User: What surface of the target does this antibody cover, and what are the starting sequences?

Model: It covers a patch of the Rogunavirus minor capsid protein made mostly of strands, with a few loop residues, where hydrophobic side chains lie among polar and charged ones.

Target: MITATCVMTNGSFTLLNEYEFKLDPINDQVEIVSDDGFAWKLHNEFDGYYGCNDAKGKHVSFLVYE

Starting antibody Fv: VH: QVQLVQSGAEVKKPGASVKVSCKASGYTFRTDLLGWFRQAPGQGLEWIGDILTGTSYANYNEIFKGKATMTADTSTNTAYMELSSLRSEDTAVYYCSRFDLKAGFAYWGQGTLVTVSS VL: DIQMTQRPDSLSASVGDRVTMSCKSSQSLYHSELGKYLLTWYQQKPGQPPKLLIYWASTRHSGVPDRFSGSGSGTDFTFTISSLQPEDIATYYCQNAKDEPRTFGQGTKVEIK

Predicted structure:
């Protein structure tokens, strides 16, 4: 079970909440579910950060801390 | 020790731009979220935005979109904040600060005074 | 946006006095997963950056003297200096640490009589 802490949000995620996600080892992607129940595909950004931009260009980012 | 050292004071004319630097030491710069803030003379603090230094992705306070641009250069452990189309209202001390997941903004640069003379 | 309002704007007290100031937020600062109110207090002396004193409404940051404390819940928060010292002359700010934009109170200036 892998969890990550929200450190940047567009409002679909709560800052400092932990979120569970599944790794896709083939594509180095993760899927995470927002507070309102929608699935988001995230990419590894660097050094344990995962994130993506929304349609308006706002960034969401999550830290996996060992 | 975490340290943030900012560039020196600047005097600019209206319409010019300025780029403030913030050099980090005592931690791995590529793994951090930095905040930029400003404080006009005799006034309180305003949040400009946050930058995720490893990717240079940034979220801005809406009132600074189009005005401020945050960047980072991980090879020199230095973050930058550029202000465009300067006006006298942009006269302020500008701060960078490192975000800590537990405490929040606990580590601050010494500040950079930007003066825009009319 | 969450507005932060501090009272009073300024105060004057003698060395050794107990000093109290308030901060109100326009929305609750409660973070349910952490079980904490995400309210931060800073001290700022002239010509210096802010210094973080209290986070999570009541937790002292490392190295902060015991005379500084914070309390409160919901939208109403209090910062206390139990025995004012000459080096405590500063402006104190509260900050919303729960949501973006990261907003600050206007500050409470503390002076010695």
């Amino acid at each position: 079970m892998i969890t990550a802490t929200c450190v940047m949000t567009n409002g679909s995620f709560t800052l400092l909440n932990e979120y569970e996600f599944k790794l896709d080892p083939i594509n180095d992607q993760v899927e995470i579910v927002s507070d309102d129940g929608f699935a988001w595909k995230l990419h590894n950004e660097f050094d344990g950060y995962y994130g993506c931009n929304d349609a308006k260009g706002k960034h969401v980012s999550f830290l996996v801390y060992e | 020790q975490v340290q943030l050292v900012q560039s020196g004071a600047e005097v600019k004319k209206p319409g010019a731009s300025v780029k403030v630097s913030c050099k980090a030491s005592g931690y791995t710069f590529r793994t951090d979220l930095l905040g930029w803030f400003r404080q006009a003379p005799g006034q309180g603090l305003e949040w400009i935005g946050d930058i995720l230094t490893g990717t240079s992705y940034a979220n801005y306070n809406e009132i600074f979109k189009g005005k401020a641009t945050m960047t980072a250069d991980t090879s020199t452990n230095t973050a930058y904040m550029e202000l465009s189309s300067l006006r006298s209202e942009d006269t302020a001390v500008y701060y960078c600060s490192r975000f800590d997941l537990k405490a929040g903004f606990a580590y601050w640069g010494q500040g950079t005074l930007v003066t825009v003379s009319s | 946006d969450i507005q932060m309002t501090q009272r009073p704007d300024s105060l004057s007290a003698s060395v050794g006095d107990r000093v109290t100031m308030s901060c109100k937020s326009s929305q609750s600062l409660y973070h349910s997963e952490l079980g904490k109110y995400l309210l931060t207090w800073y001290q700022q002396k002239p010509g210096q950056p802010p210094k973080l004193l209290i986070y999570w409404a009541s937790t002292r940051h490392s190295g902060v003297p015991d005379r500084f404390s914070g309390s409160g819940s919901g939208t109403d928060f209090t910062f206390t200096i139990s025995s004012l010292q000459p080096e405590d002359i500063a402006t104190y700010y509260c900050q919303n640490a729960k949501d973006e934009p990261r907003t600050f109170g206007q500050g409470t200036k503390v002076e010695i009589k």

Numbering is sequential along each chain, not by an antibody scheme. Every structure and binding effect here is a computed prediction, with no laboratory measurement behind it. Each variant is compared with the template, the best design up to that point.

User: With heavy-chain T55S, does the antibody attach better than before?

Model: Yes, it is predicted to attach better, and this becomes the template. In CDR-H2, threonine rests against target E45, whereas serine only grazes E45 and F46. Dropping a methyl group while keeping the hydroxyl may ease a tight fit.

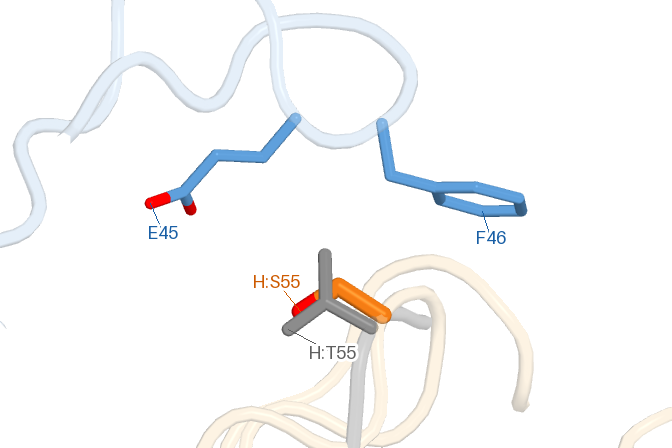
Heavy-chain T55S beside target E45 and F46, with the old side chain gray, the new one orange and target residues blue. The close-ups each come from a single predicted structure, whose polar contacts are dashed; the text follows the consensus of the predictions, so the two can differ.

User: Does combining heavy-chain Y57A with light-chain E33Q hurt binding?

Model: No, the pair is predicted to help, and both are carried forward. In CDR-H2, alanine keeps tyrosine's contact with target H59 but gives up E45. In CDR-L1, glutamine, like glutamate, lies against target N17 and hydrogen-bonds to the backbone of E18. Less bulk or less negative charge near acidic residues could help, but neither mutation can be credited alone.

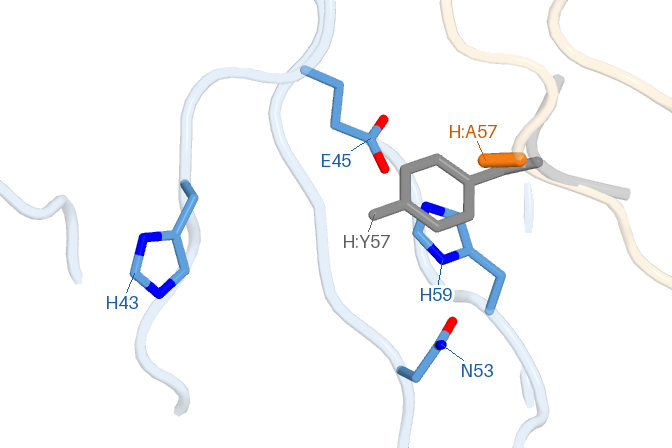
Heavy-chain Y57A with target H43, E45, N53 and H59.

User: Does the heavy-chain N59L variant outperform the template?

Model: No, it is predicted to underperform. This CDR-H2 asparagine hydrogen-bonds to the target backbone at T9 and H59. Leucine cannot, and leans on target M8 instead, while light-chain E100 loses touch with target T9. The greasy contact is probably poor compensation for those hydrogen bonds.

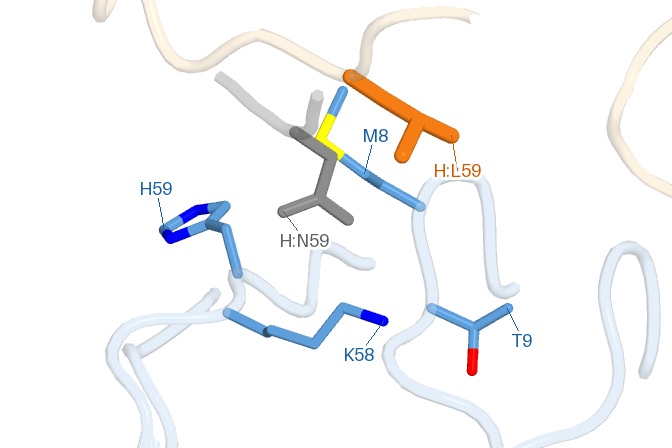
Heavy-chain N59L with target M8, T9, K58 and H59.

User: Is heavy-chain D32V a stronger or weaker binder?

Model: Neither: it is computed to be about on par, so the template stays. The CDR-H1 aspartate sits against target Y49, which valine hardly reaches, while heavy-chain S55 gains contact with target F46. These changes may offset each other.

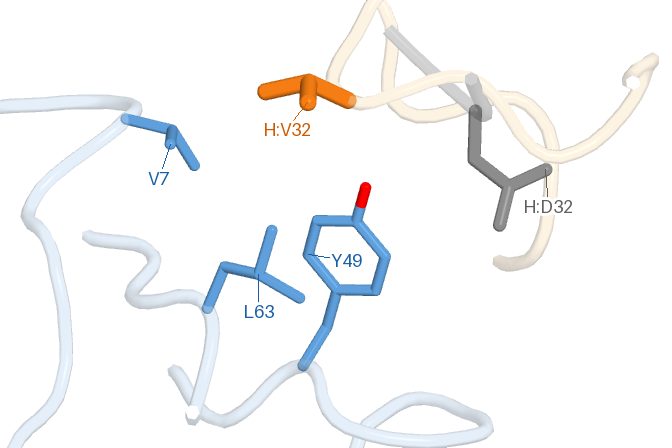
Heavy-chain D32V, with the old binder laid onto the new pose, near target V7, Y49 and L63.

User: Does the antibody attach better after heavy-chain G54Y?

Model: No, it is predicted to attach less well. The CDR-H2 glycine just brushes target F46. Tyrosine meets E45, F46 and Y49 and hydrogen-bonds to E45, and heavy-chain N59 gains contact with target M8. Those gains do not explain the loss, but the loop may need a backbone shape that glycine adopts most easily.

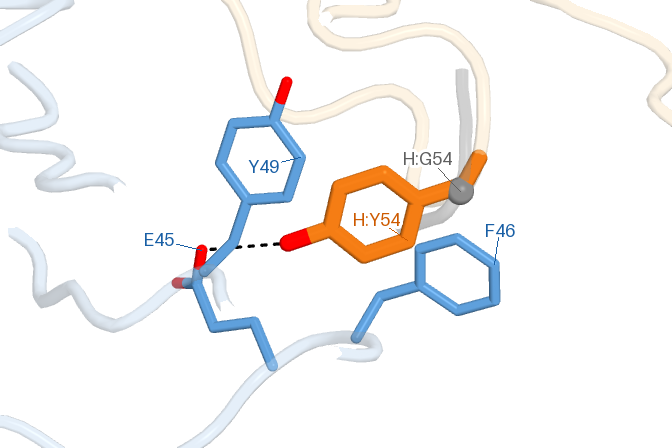
Heavy-chain G54Y with target E45, F46 and Y49.

User: Does heavy-chain S55R hurt binding?

Model: Yes, in the prediction it does. In this comparison serine touches target E45. Arginine keeps that contact and hydrogen-bonds to H43, but forms no salt bridge with E45. Elsewhere, heavy-chain L101 gains target T5 and light-chain E100 loses T9. Since serine beats both threonine and arginine, the position seems to prefer something small.

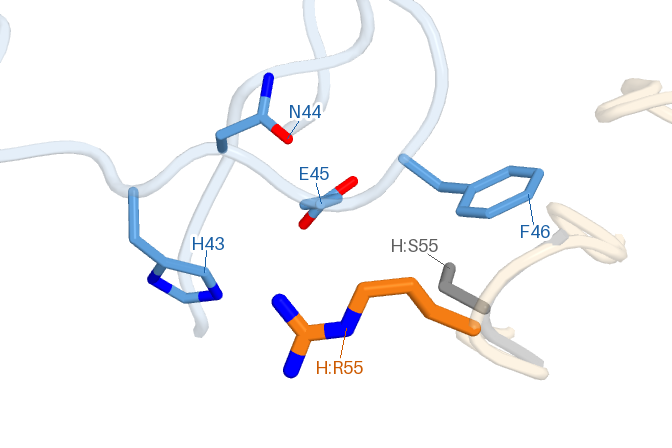
Heavy-chain S55R with target H43, N44, E45 and F46.

User: Does light-chain L34K outperform the template?

Model: Yes, it is predicted to, and it becomes the new template. The CDR-L1 leucine makes only glancing contact with target L16, whereas lysine lies against it. Its long hydrocarbon stem can serve as a nonpolar surface, and its positive tip may suit a region that includes target E18.

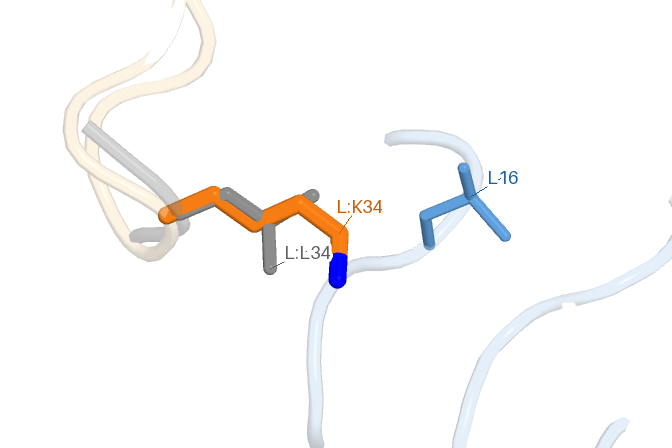
Light-chain L34K with target L16.

User: Is the variant with heavy-chain D50Y and G54V stronger or weaker?

Model: Much weaker, by prediction. In CDR-H2, aspartate and glycine only skim target M8 and F46, respectively. Tyrosine now presses on M8, and valine on F46 and Y49. The added bulk may crowd the loop, though the blame cannot be divided between the two mutations.

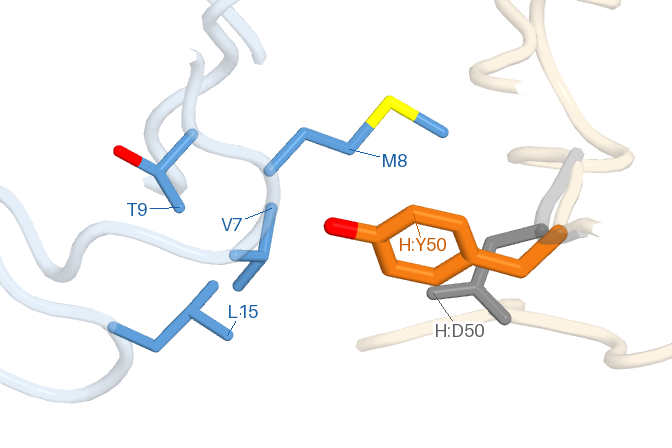
Heavy-chain D50Y with target V7, M8, T9 and L15.

User: With light-chain L38K, does the antibody attach better?

Model: No, its predicted attachment is far poorer. This CDR-L1 leucine scarcely touches target L16. The new lysine contacts L16, while light-chain K34 leaves it for a salt bridge with target E18, which light-chain Q33 also meets. The cost may come from displacing K34, or from putting a charge in a more sheltered spot.

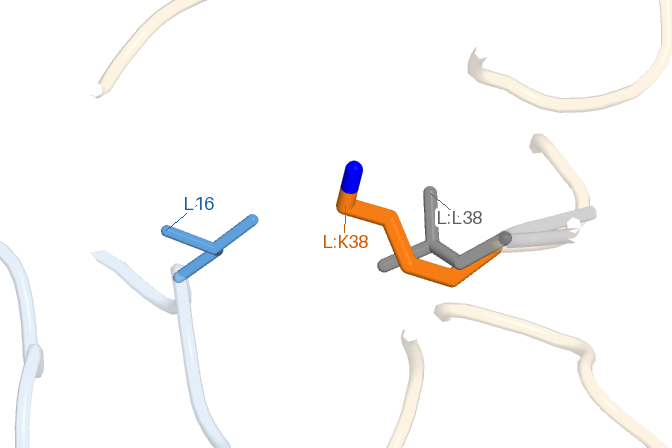
Light-chain L38K with target L16.

User: Does heavy-chain I51W hurt binding?

Model: Yes, it is predicted to hurt badly. Neither residue at this CDR-H2 position does more than graze target M8. Heavy-chain T31 gains target F46 and light-chain Q33 gains E18, but heavy-chain N59 no longer rests against target H59, nor light-chain E100 against T9. Tryptophan probably disturbs the loop's own packing and shifts its neighbours.

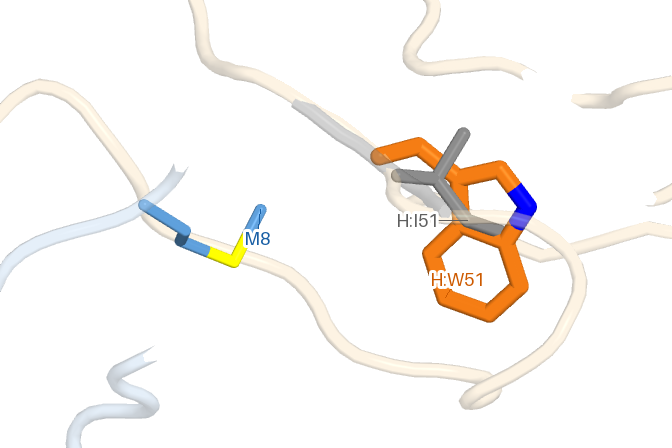
Heavy-chain I51W with target M8.

User: Does light-chain E100Y outperform the template?

Model: Yes, it is computed to outperform, and the mutation is kept. Both glutamate and tyrosine reach from CDR-L3 to target T9 and L15, but an aromatic ring likely suits their nonpolar parts better than a carboxylate does. Heavy-chain framework residue E62 also gains a salt bridge with target K58, and light-chain Q33 gains contact with E18.

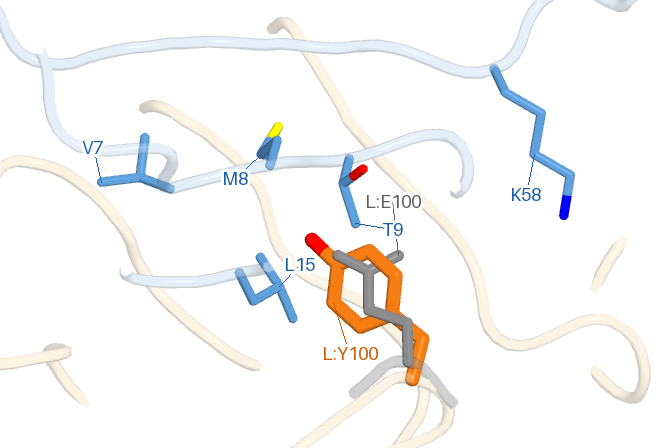
Light-chain E100Y with target V7, M8, T9, L15 and K58.

User: Is heavy-chain G54S stronger or weaker?

Model: Weaker, the prediction says. Where glycine brushes target F46, serine hydrogen-bonds to the backbone of E45. Heavy-chain T31 also picks up target D47 and Y49. A loss with so small a side chain, despite these gains, supports the idea that the loop needs glycine.

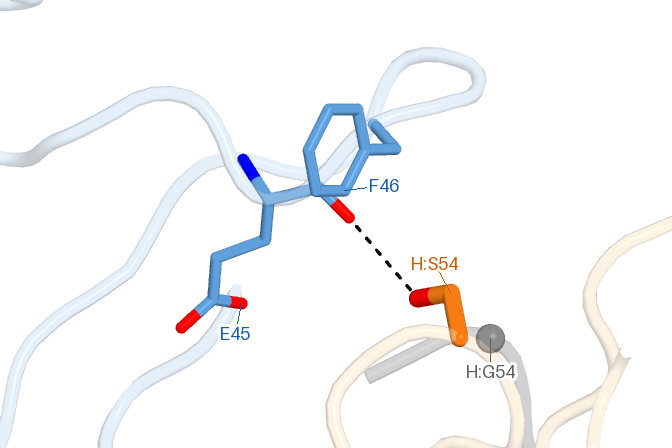
Heavy-chain G54S with target E45 and F46.

User: Does the antibody attach better after heavy-chain D50L?

Model: No, it is predicted to attach far less well. Leucine makes fuller contact with target M8 than aspartate does, but heavy-chain L52 loses M8, light-chain Y100 loses T9 and light-chain Q33 loses E18. The new contact appears to come at the expense of established ones.

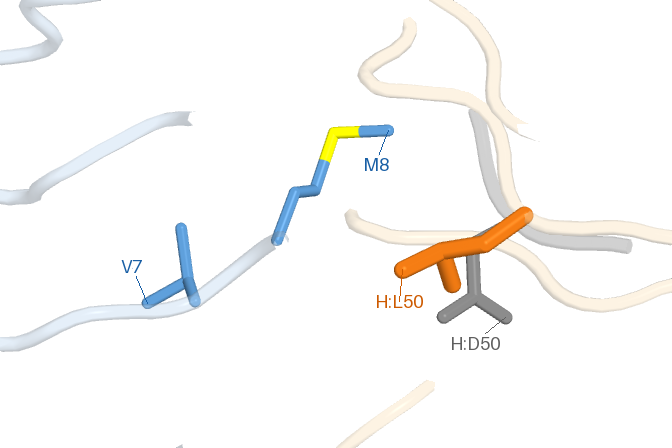
Heavy-chain D50L with target V7 and M8.

User: Does heavy-chain D50I hurt binding?

Model: Yes, it hurts predicted binding. Isoleucine also settles against target M8, which aspartate only skims, and heavy-chain L33 joins it. Again, though, heavy-chain L52 loses M8 and light-chain Y100 loses T9. Every hydrophobic replacement here fares worse, suggesting that the small, polar aspartate lets its neighbours sit well.

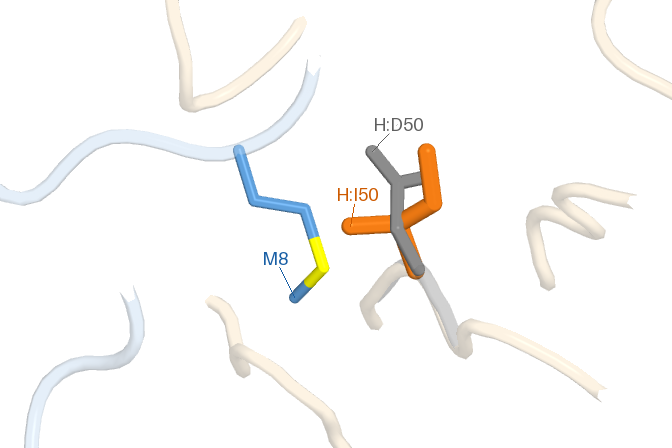
Heavy-chain D50I with target M8.

User: Does heavy-chain L52I outperform the template?

Model: No, it is predicted to underperform. Both CDR-H2 side chains lie against target M8 and Y49, so the contacts offer no explanation. Isoleucine's branch close to the backbone may simply fit less comfortably.

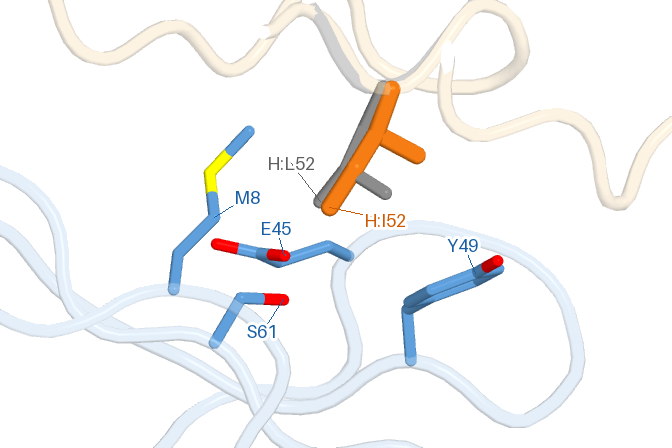
Heavy-chain L52I with target M8, E45, Y49 and S61.

User: Which design is best overall?

Model: The one carrying heavy-chain T55S and Y57A with light-chain E33Q, L34K and E100Y. It is predicted to bind far better than the start, with moderate confidence in the modelled interface.

Final sequence: VH: QVQLVQSGAEVKKPGASVKVSCKASGYTFRTDLLGWFRQAPGQGLEWIGDILTGSSAANYNEIFKGKATMTADTSTNTAYMELSSLRSEDTAVYYCSRFDLKAGFAYWGQGTLVTVSS VL: DIQMTQRPDSLSASVGDRVTMSCKSSQSLYHSQKGKYLLTWYQQKPGQPPKLLIYWASTRHSGVPDRFSGSGSGTDFTFTISSLQPEDIATYYCQNAKDYPRTFGQGTKVEIK

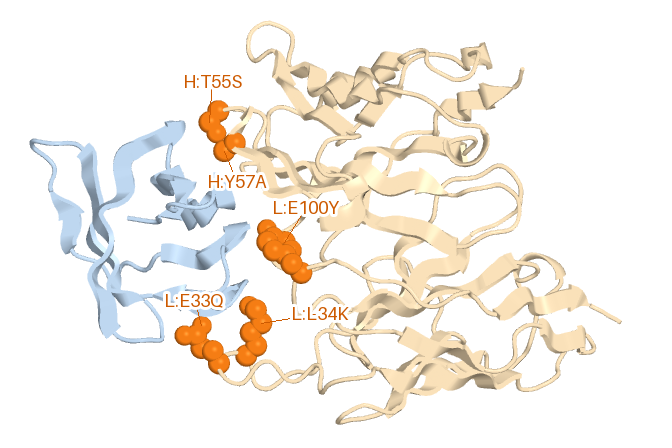
The whole final complex, with the target pale blue, the binder pale orange and side chains that differ from the start as orange spheres.

User: What does this target want from a binder?

Model: The predictions favor nonpolar contacts framed by hydrogen bonds to the target backbone. In the heavy chain, that means leucine at 52 against target M8 and Y49, and asparagine at 59 bonding to T9 and H59. Small residues suit the edge near target E45 and F46: glycine at 54, serine at 55 and possibly alanine at 57. Heavy-chain L33 on target V7, F99 on L16 and E62 paired with K58 also contribute contacts, though no variant tests them.

In the light chain, the predictions favor tyrosine at 100 over target T9 and L15, and lysine at 34 along L16. H31 and Q33 supply hydrogen bonds along target L15 to E18, although H31 is untested and Q33 is tested only in a pair.

They argue against hydrophobic replacements for heavy-chain D50 or N59, tryptophan at heavy-chain 51, isoleucine at 52, a side chain at 54, arginine at 55 and lysine at light-chain 38. On this surface, extra contact often comes with weaker predicted binding, so the fit already in place is worth protecting.